Q: The surface this minibinder covers on the phosphocarrier protein HPr from Symmachiella is mostly helical, with loops alongside.

The target sequence is: MSTPSACTREVTVNLENGLHMSPSAQLVQTAQAFGCDITIRKGDRTVDSKSMLDVLTLAAEKGTTLVLEANGDGAQEAIDALDQLFRTNFAAS

The 63-residue starting binder is: SNEEAFLKFLSENIIQQTKEVIAVLRDIKDNKADLVSPETLERVKDILADAEDFLEELEAAQQ

Predicted complex (target, then binder):
Amino acid sequence: MSTPSACTREVTVNLENGLHMSPSAQLVQTAQAFGCDITIRKGDRTVDSKSMLDVLTLAAEKGTTLVLEANGDGAQEAIDALDQLFRTNFAAS
Amino acid sequence: SNEEAFLKFLSENIIQQTKEVIAVLRDIKDNKADLVSPETLERVKDILADAEDFLEELEAAQQ
């Protein structure tokens, strides 16, 4: 694909306790494996996916819809990896 | 190997970030409790306990 556009994906939090420490750490660690910029948006608030404090401040509870956005080389792969975490409900944690 | 070094970097980064979360929450609990609602203070205490437990687990895994 030659057109440089932001990759976005809508995901939903299905964790009973929301994005608490363990799933937030797994999310951040996964995002850090990619060099591209990756953000998470809840409503009007956008945070850096590579910062645990930022992710925790979203206070994303069960049922919350988030928009993942990545830009740069590897953006699609990064989005796919993060989407997988949400779809598997962070089961590896 | 490069993979082992990278995974160690990620683990060390998560530990450092967890320590930063703990420091921020402890400061609020110990020094700024009167600047937040009682409900927020209880959430801070709950998250702090979670973070302290998580840090202990992370550090044990590095042993």

What does that surface offer?

A: The target's helices present nonpolar M21, A25, V28, M52, L53 and L56 beside polar S22, Q26, Q29 and Q32. Its loops add residues such as K50, A59 and A92. Every structure and outcome here is computed, and none of these binders has been made or measured.

Q: What does I14->V do in the binder's second helix?

A: It is predicted to bind more tightly. Isoleucine lies against target V28, Q29 and M52, while the shorter valine meets A25 and Q29. Binder F6 also gains contact with target A25, and binder S11 forms hydrogen bonds to target Q29, so less bulk may let neighbours settle closer. This becomes the parent, the best design so far and the basis for comparison.

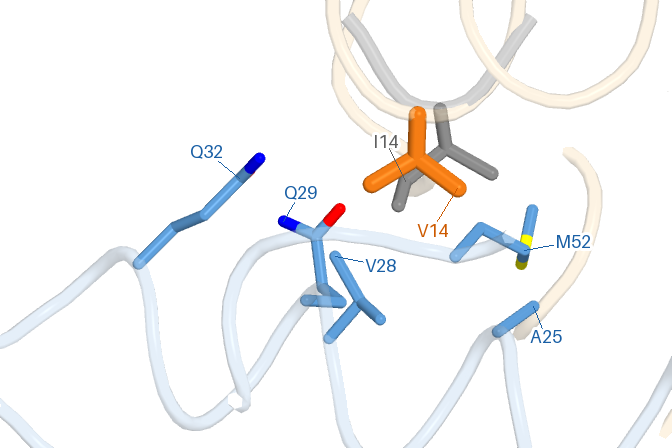
I14->V is shown with the old side chain gray, the new one orange, and target A25, V28, Q29, Q32 and M52 blue. Throughout, dashed lines are the polar contacts of just the one model drawn; the discussion ignores those that don't recur across predictions.

Q: And A33->P, in the same binder helix?

A: It ranks about the same, and the parent stays. Neither residue keeps contact with the target. Proline often disturbs helices, but no clear cost appears here.

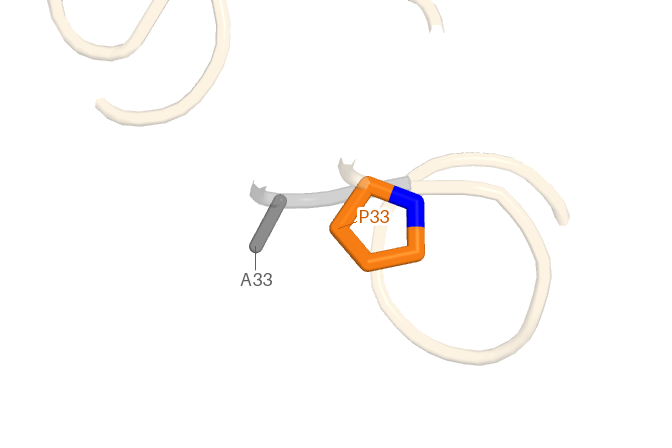
Binder A33->P has no target residue near enough to draw.

Q: How does S11->F fare, in the loop before that helix?

A: The modelled interaction gets weaker. Serine hydrogen-bonds to target Q29 and Q32, whereas phenylalanine only grazes Q29, and its ring cannot replace those bonds. Nearby contacts shift too, with binder F6 leaving target A25 and Q26 for target A33.

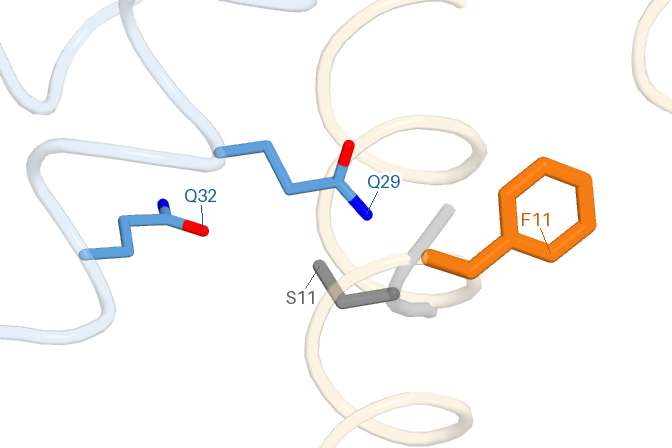
S11->F is shown beside target Q29 and Q32.

Q: What about V14->Q?

A: It ranks far worse. Glutamine trades valine's packing against target A25 and Q29 for a hydrogen bond to the A25 backbone. Binder F6 loses target A25 and Q26, and binder S11 loses its backbone bond to target Q29. Taken with isoleucine, this suggests a space best suited to a small nonpolar side chain.

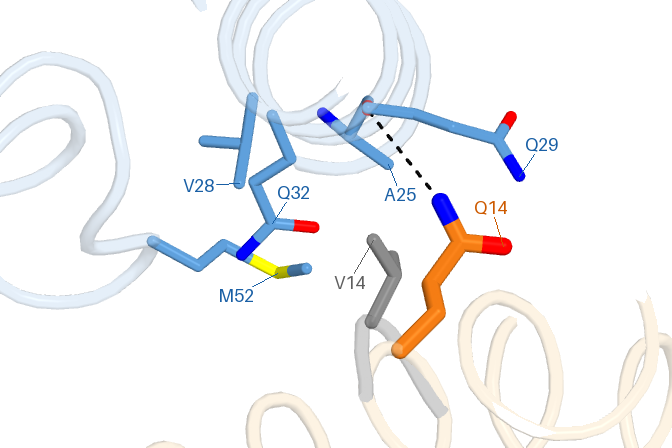
V14->Q sits among target A25, V28, Q29, Q32 and M52.

Q: What happens with A51->Y in the binder's third helix?

A: The design underperforms badly in silico. Alanine rests against target M21, and with tyrosine the binder has no reliable placement. The ring may be too large for the space, though there are no trustworthy new contacts to confirm that.

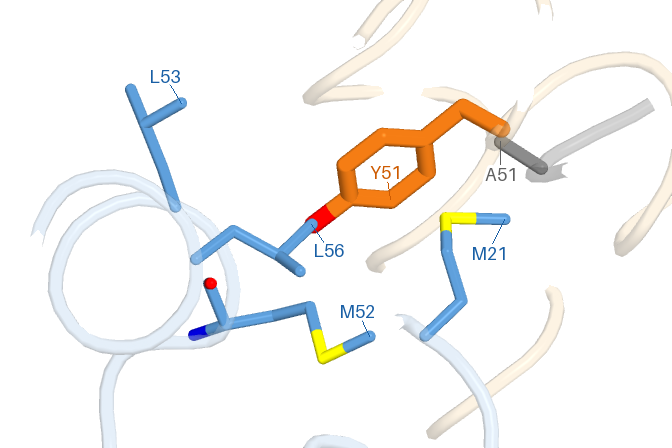
A51->Y appears with target M21, M52, L53 and L56.

Q: And L10->H, back in the binder's loop?

A: It is predicted to bind more weakly. Leucine leans on target Q29, which histidine hardly reaches, and neighbouring binder S11 loses hydrogen bonds to target Q29 and Q32. Leucine may help hold the loop in position.

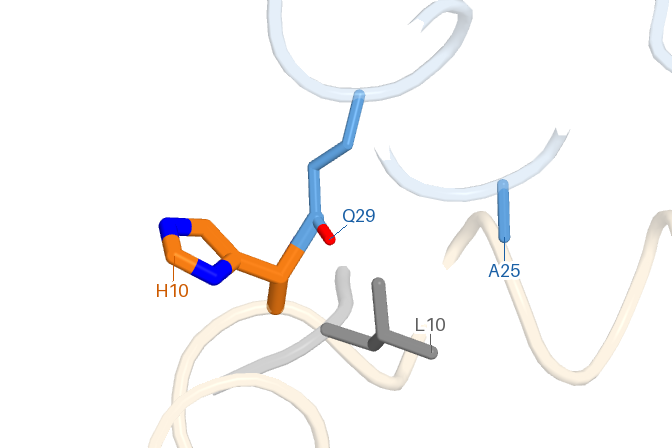
L10->H is drawn near target A25 and Q29.

Q: What comes of L10->S + R43->E?

A: The pair ranks worse. Serine keeps little of leucine's contact with target Q29, and binder S11 loses its bond to target Q32. In the third helix, arginine brushes target A59 and E61, and glutamate only A59. Losing leucine could again be the cost, but the charge reversal may also contribute.

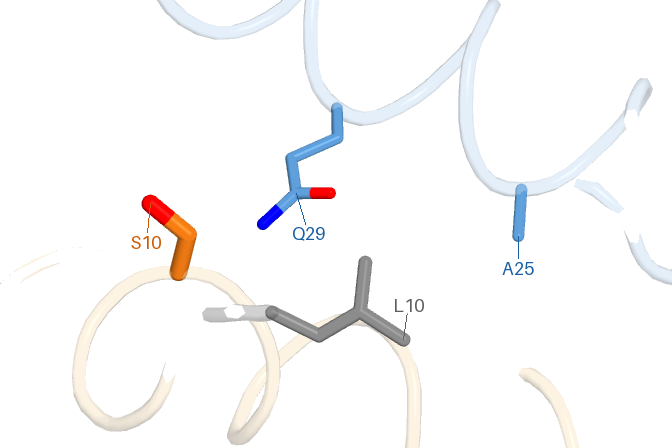
L10->S is shown with target A25 and Q29.

Q: How about F54->N, in the third helix?

A: The modelled interaction gets much weaker. Phenylalanine spreads across target M21, S22 and A25, while the asparagine design cannot be placed with confidence. A small polar amide is probably a poor replacement for a broad ring on this largely nonpolar patch.

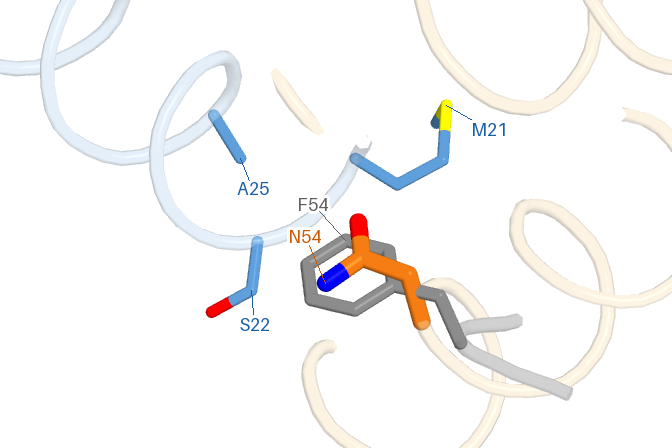
F54->N is pictured with target M21, S22 and A25.

Q: What does E3->Y do in the first helix?

A: It outperforms the parent in silico. Glutamate scarcely meets target A92, whereas tyrosine settles against it, plausibly because the ring offers more surface to the alanine's methyl group. The new parent carries I14->V + E3->Y.

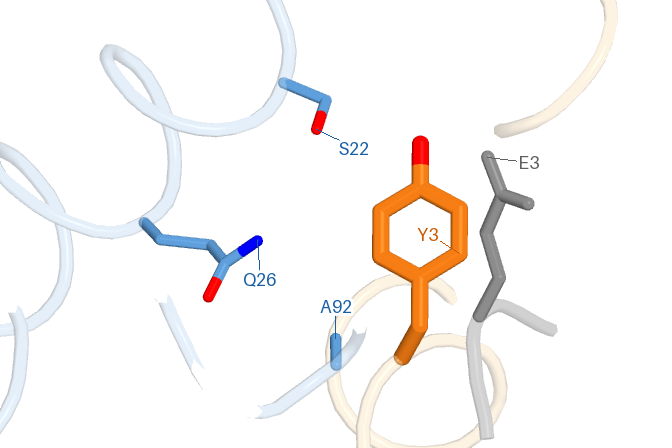
E3->Y is shown near target S22, Q26 and A92.

Q: And D50->L + F54->M?

A: This design is predicted to bind far more weakly. In the parent, binder D50 touches target M21 and hydrogen-bonds to its backbone, while binder F54 covers target M21, S22 and A25. No dependable arrangement emerges for the pair. Leucine's side chain cannot make that bond and methionine lacks the ring, so either or both could be responsible.

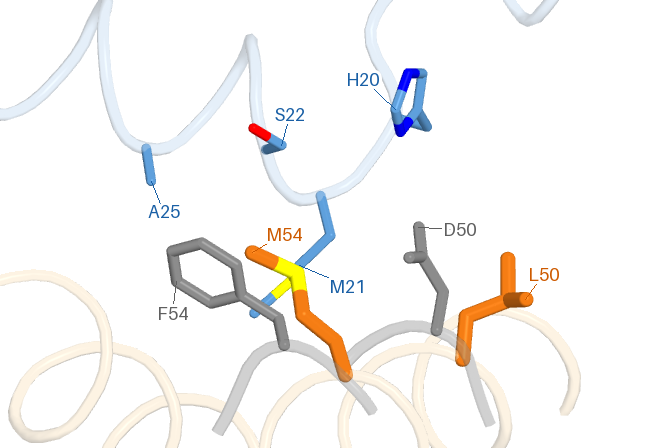
D50->L + F54->M appears with target H20, M21, S22 and A25.

Q: How does N2->W + Y3->F compare?

A: It ranks much worse. In the first helix, tryptophan lies against target Q26 and A91, where asparagine only skims A92. Phenylalanine gives up tyrosine's contact with target A92 and just brushes S22. Binder V24 gains target L53, while binder V14 loses a contact this parent makes with target V28. The added contacts evidently do not compensate, and neither substitution can be singled out.

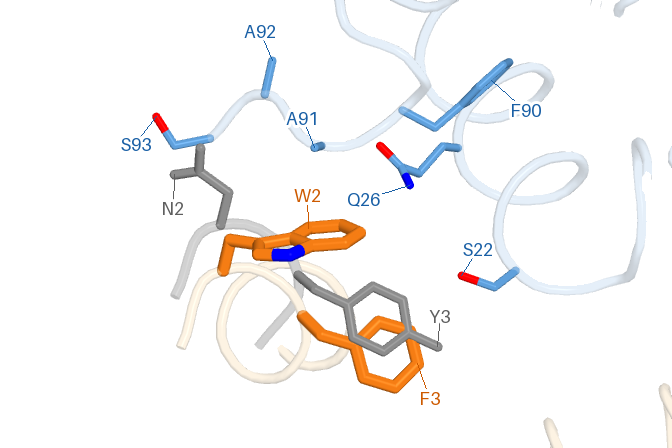
N2->W + Y3->F is drawn with target S22, Q26, F90, A91, A92 and S93.

Q: What about Q17->N, in the second helix?

A: It underperforms by a wide margin in silico. Glutamine hydrogen-bonds to the backbone of target K50 and M52 and lies against M52. With asparagine, the binder's position becomes uncertain. The amide is the same but the chain is one carbon shorter, which suggests that reach matters.

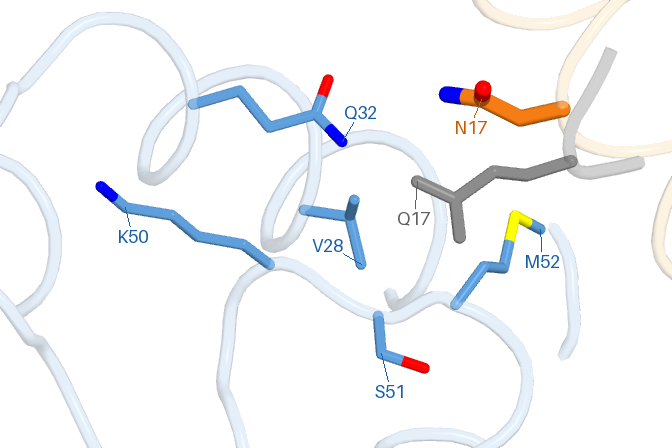
Q17->N is shown with target V28, Q32, K50, S51 and M52.

Q: And S11->N in the loop?

A: The modelled interaction is essentially unchanged, so serine stays. Asparagine preserves the hydrogen bonds to target Q29 and Q32 and adds packing against Q29, while binder Y3 and V14 lose target A92 and V28, respectively. Set beside phenylalanine, this points to a preference for small hydrogen-bonding residues.

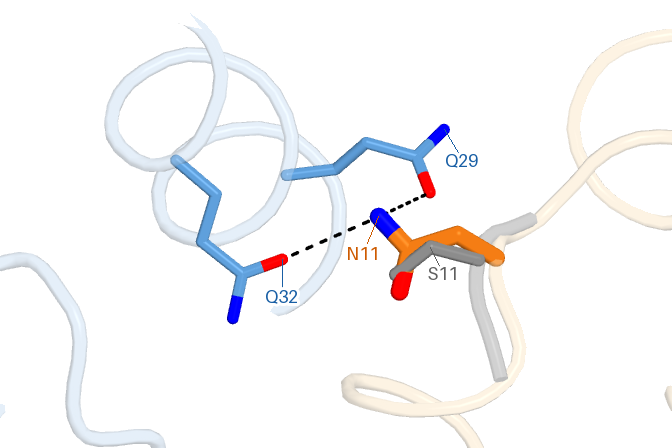
S11->N lies beside target Q29 and Q32.

Q: What is the effect of E20->D + L58->V?

A: The design is predicted to bind more tightly and becomes the parent. These positions, in the binder's second and third helices, have no lasting target contact before or after. Binder S11 loses its bond to target Q32, binder N13 its packing there, and binder V14 its contact with target V28. The contacts do not explain the gain, and neither substitution can take the credit alone.

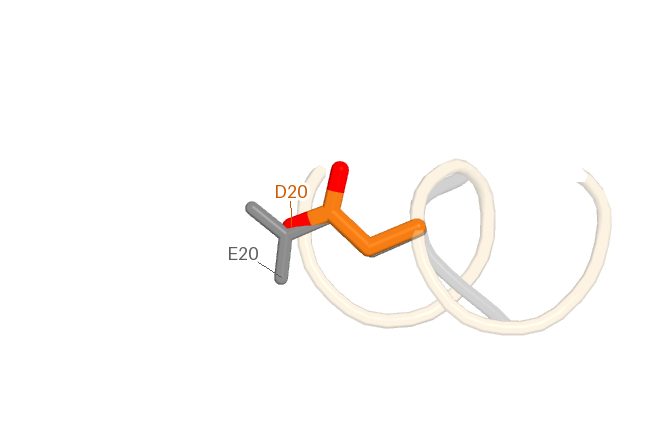
E20->D is shown with no target residue close enough to include.

Q: How does E12->D do, early in the second helix?

A: It performs on a par with the parent in silico and is not kept. Both side chains are acidic, and neither engages the target consistently.

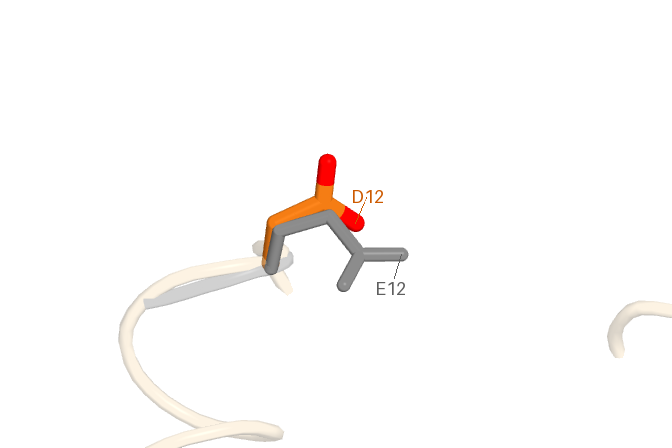
E12->D appears without target residues, as none lies near enough.

Q: And R43->M?

A: Its rank is about level, so arginine remains. In this parent, arginine rests against target A59, which methionine only grazes. That contact seems to contribute little.

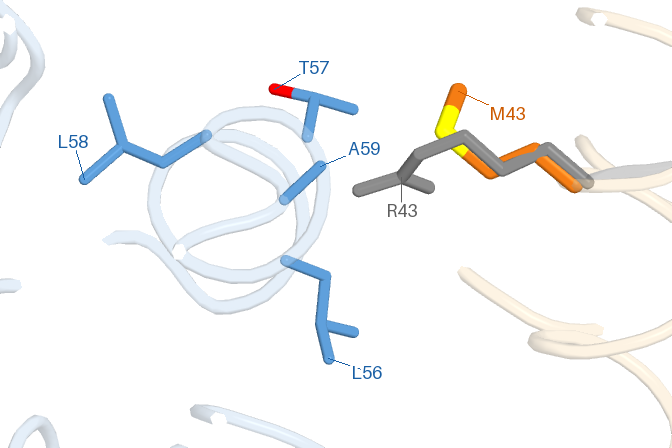
R43->M is drawn near target L56, T57, L58 and A59.

Q: Which design comes out best overall?

A: The one carrying E3->Y + I14->V + E20->D + L58->V. It ranks far better than the starting binder, and its interface is predicted with confidence.

Its sequence is: SNYEAFLKFLSENVIQQTKDVIAVLRDIKDNKADLVSPETLERVKDILADAEDFLEEVEAAQQ

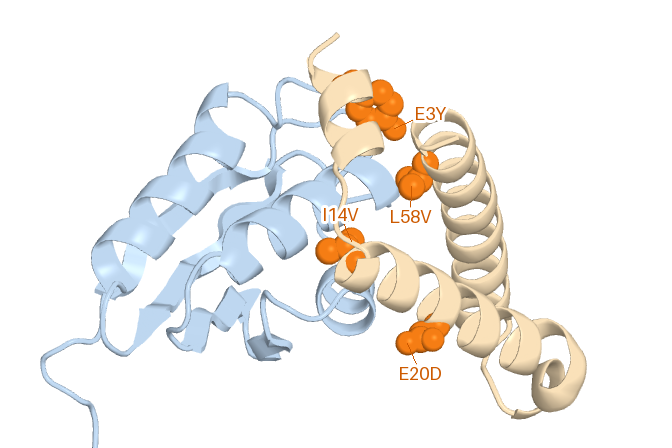
The whole final complex shows the target in pale blue, the binder in pale orange, and side chains that differ from the start as orange spheres.

Q: So what does this target want from a binder?

A: The predictions favor close nonpolar packing around the target's methionines. Binder T18, a small A51 and an aromatic F54 gather around target M21, while binder V21 covers target M52, L53 and L56. A compact valine at binder position 14 fits against target A25, Q29 and, in the final model, M52. Binder rings extend the interface, with F6 on target A25 and Q26, and Y3 on target S22 and A92. The roles of binder F6, T18 and V21 rest on modelled contacts alone.

They also favor well-placed hydrogen bonds. Binder Q17 has the length to reach the backbone of target K50 and M52, and binder D50 meets that of target M21. Target Q29 is best served by leucine at binder position 10 with serine or asparagine at 11, while binder N13 bonds to target Q32.

On the binder, the predictions argue against a large ring at 11 or 51, a long polar side chain at 14, a shorter one at 17, and polar replacements for L10 or F54.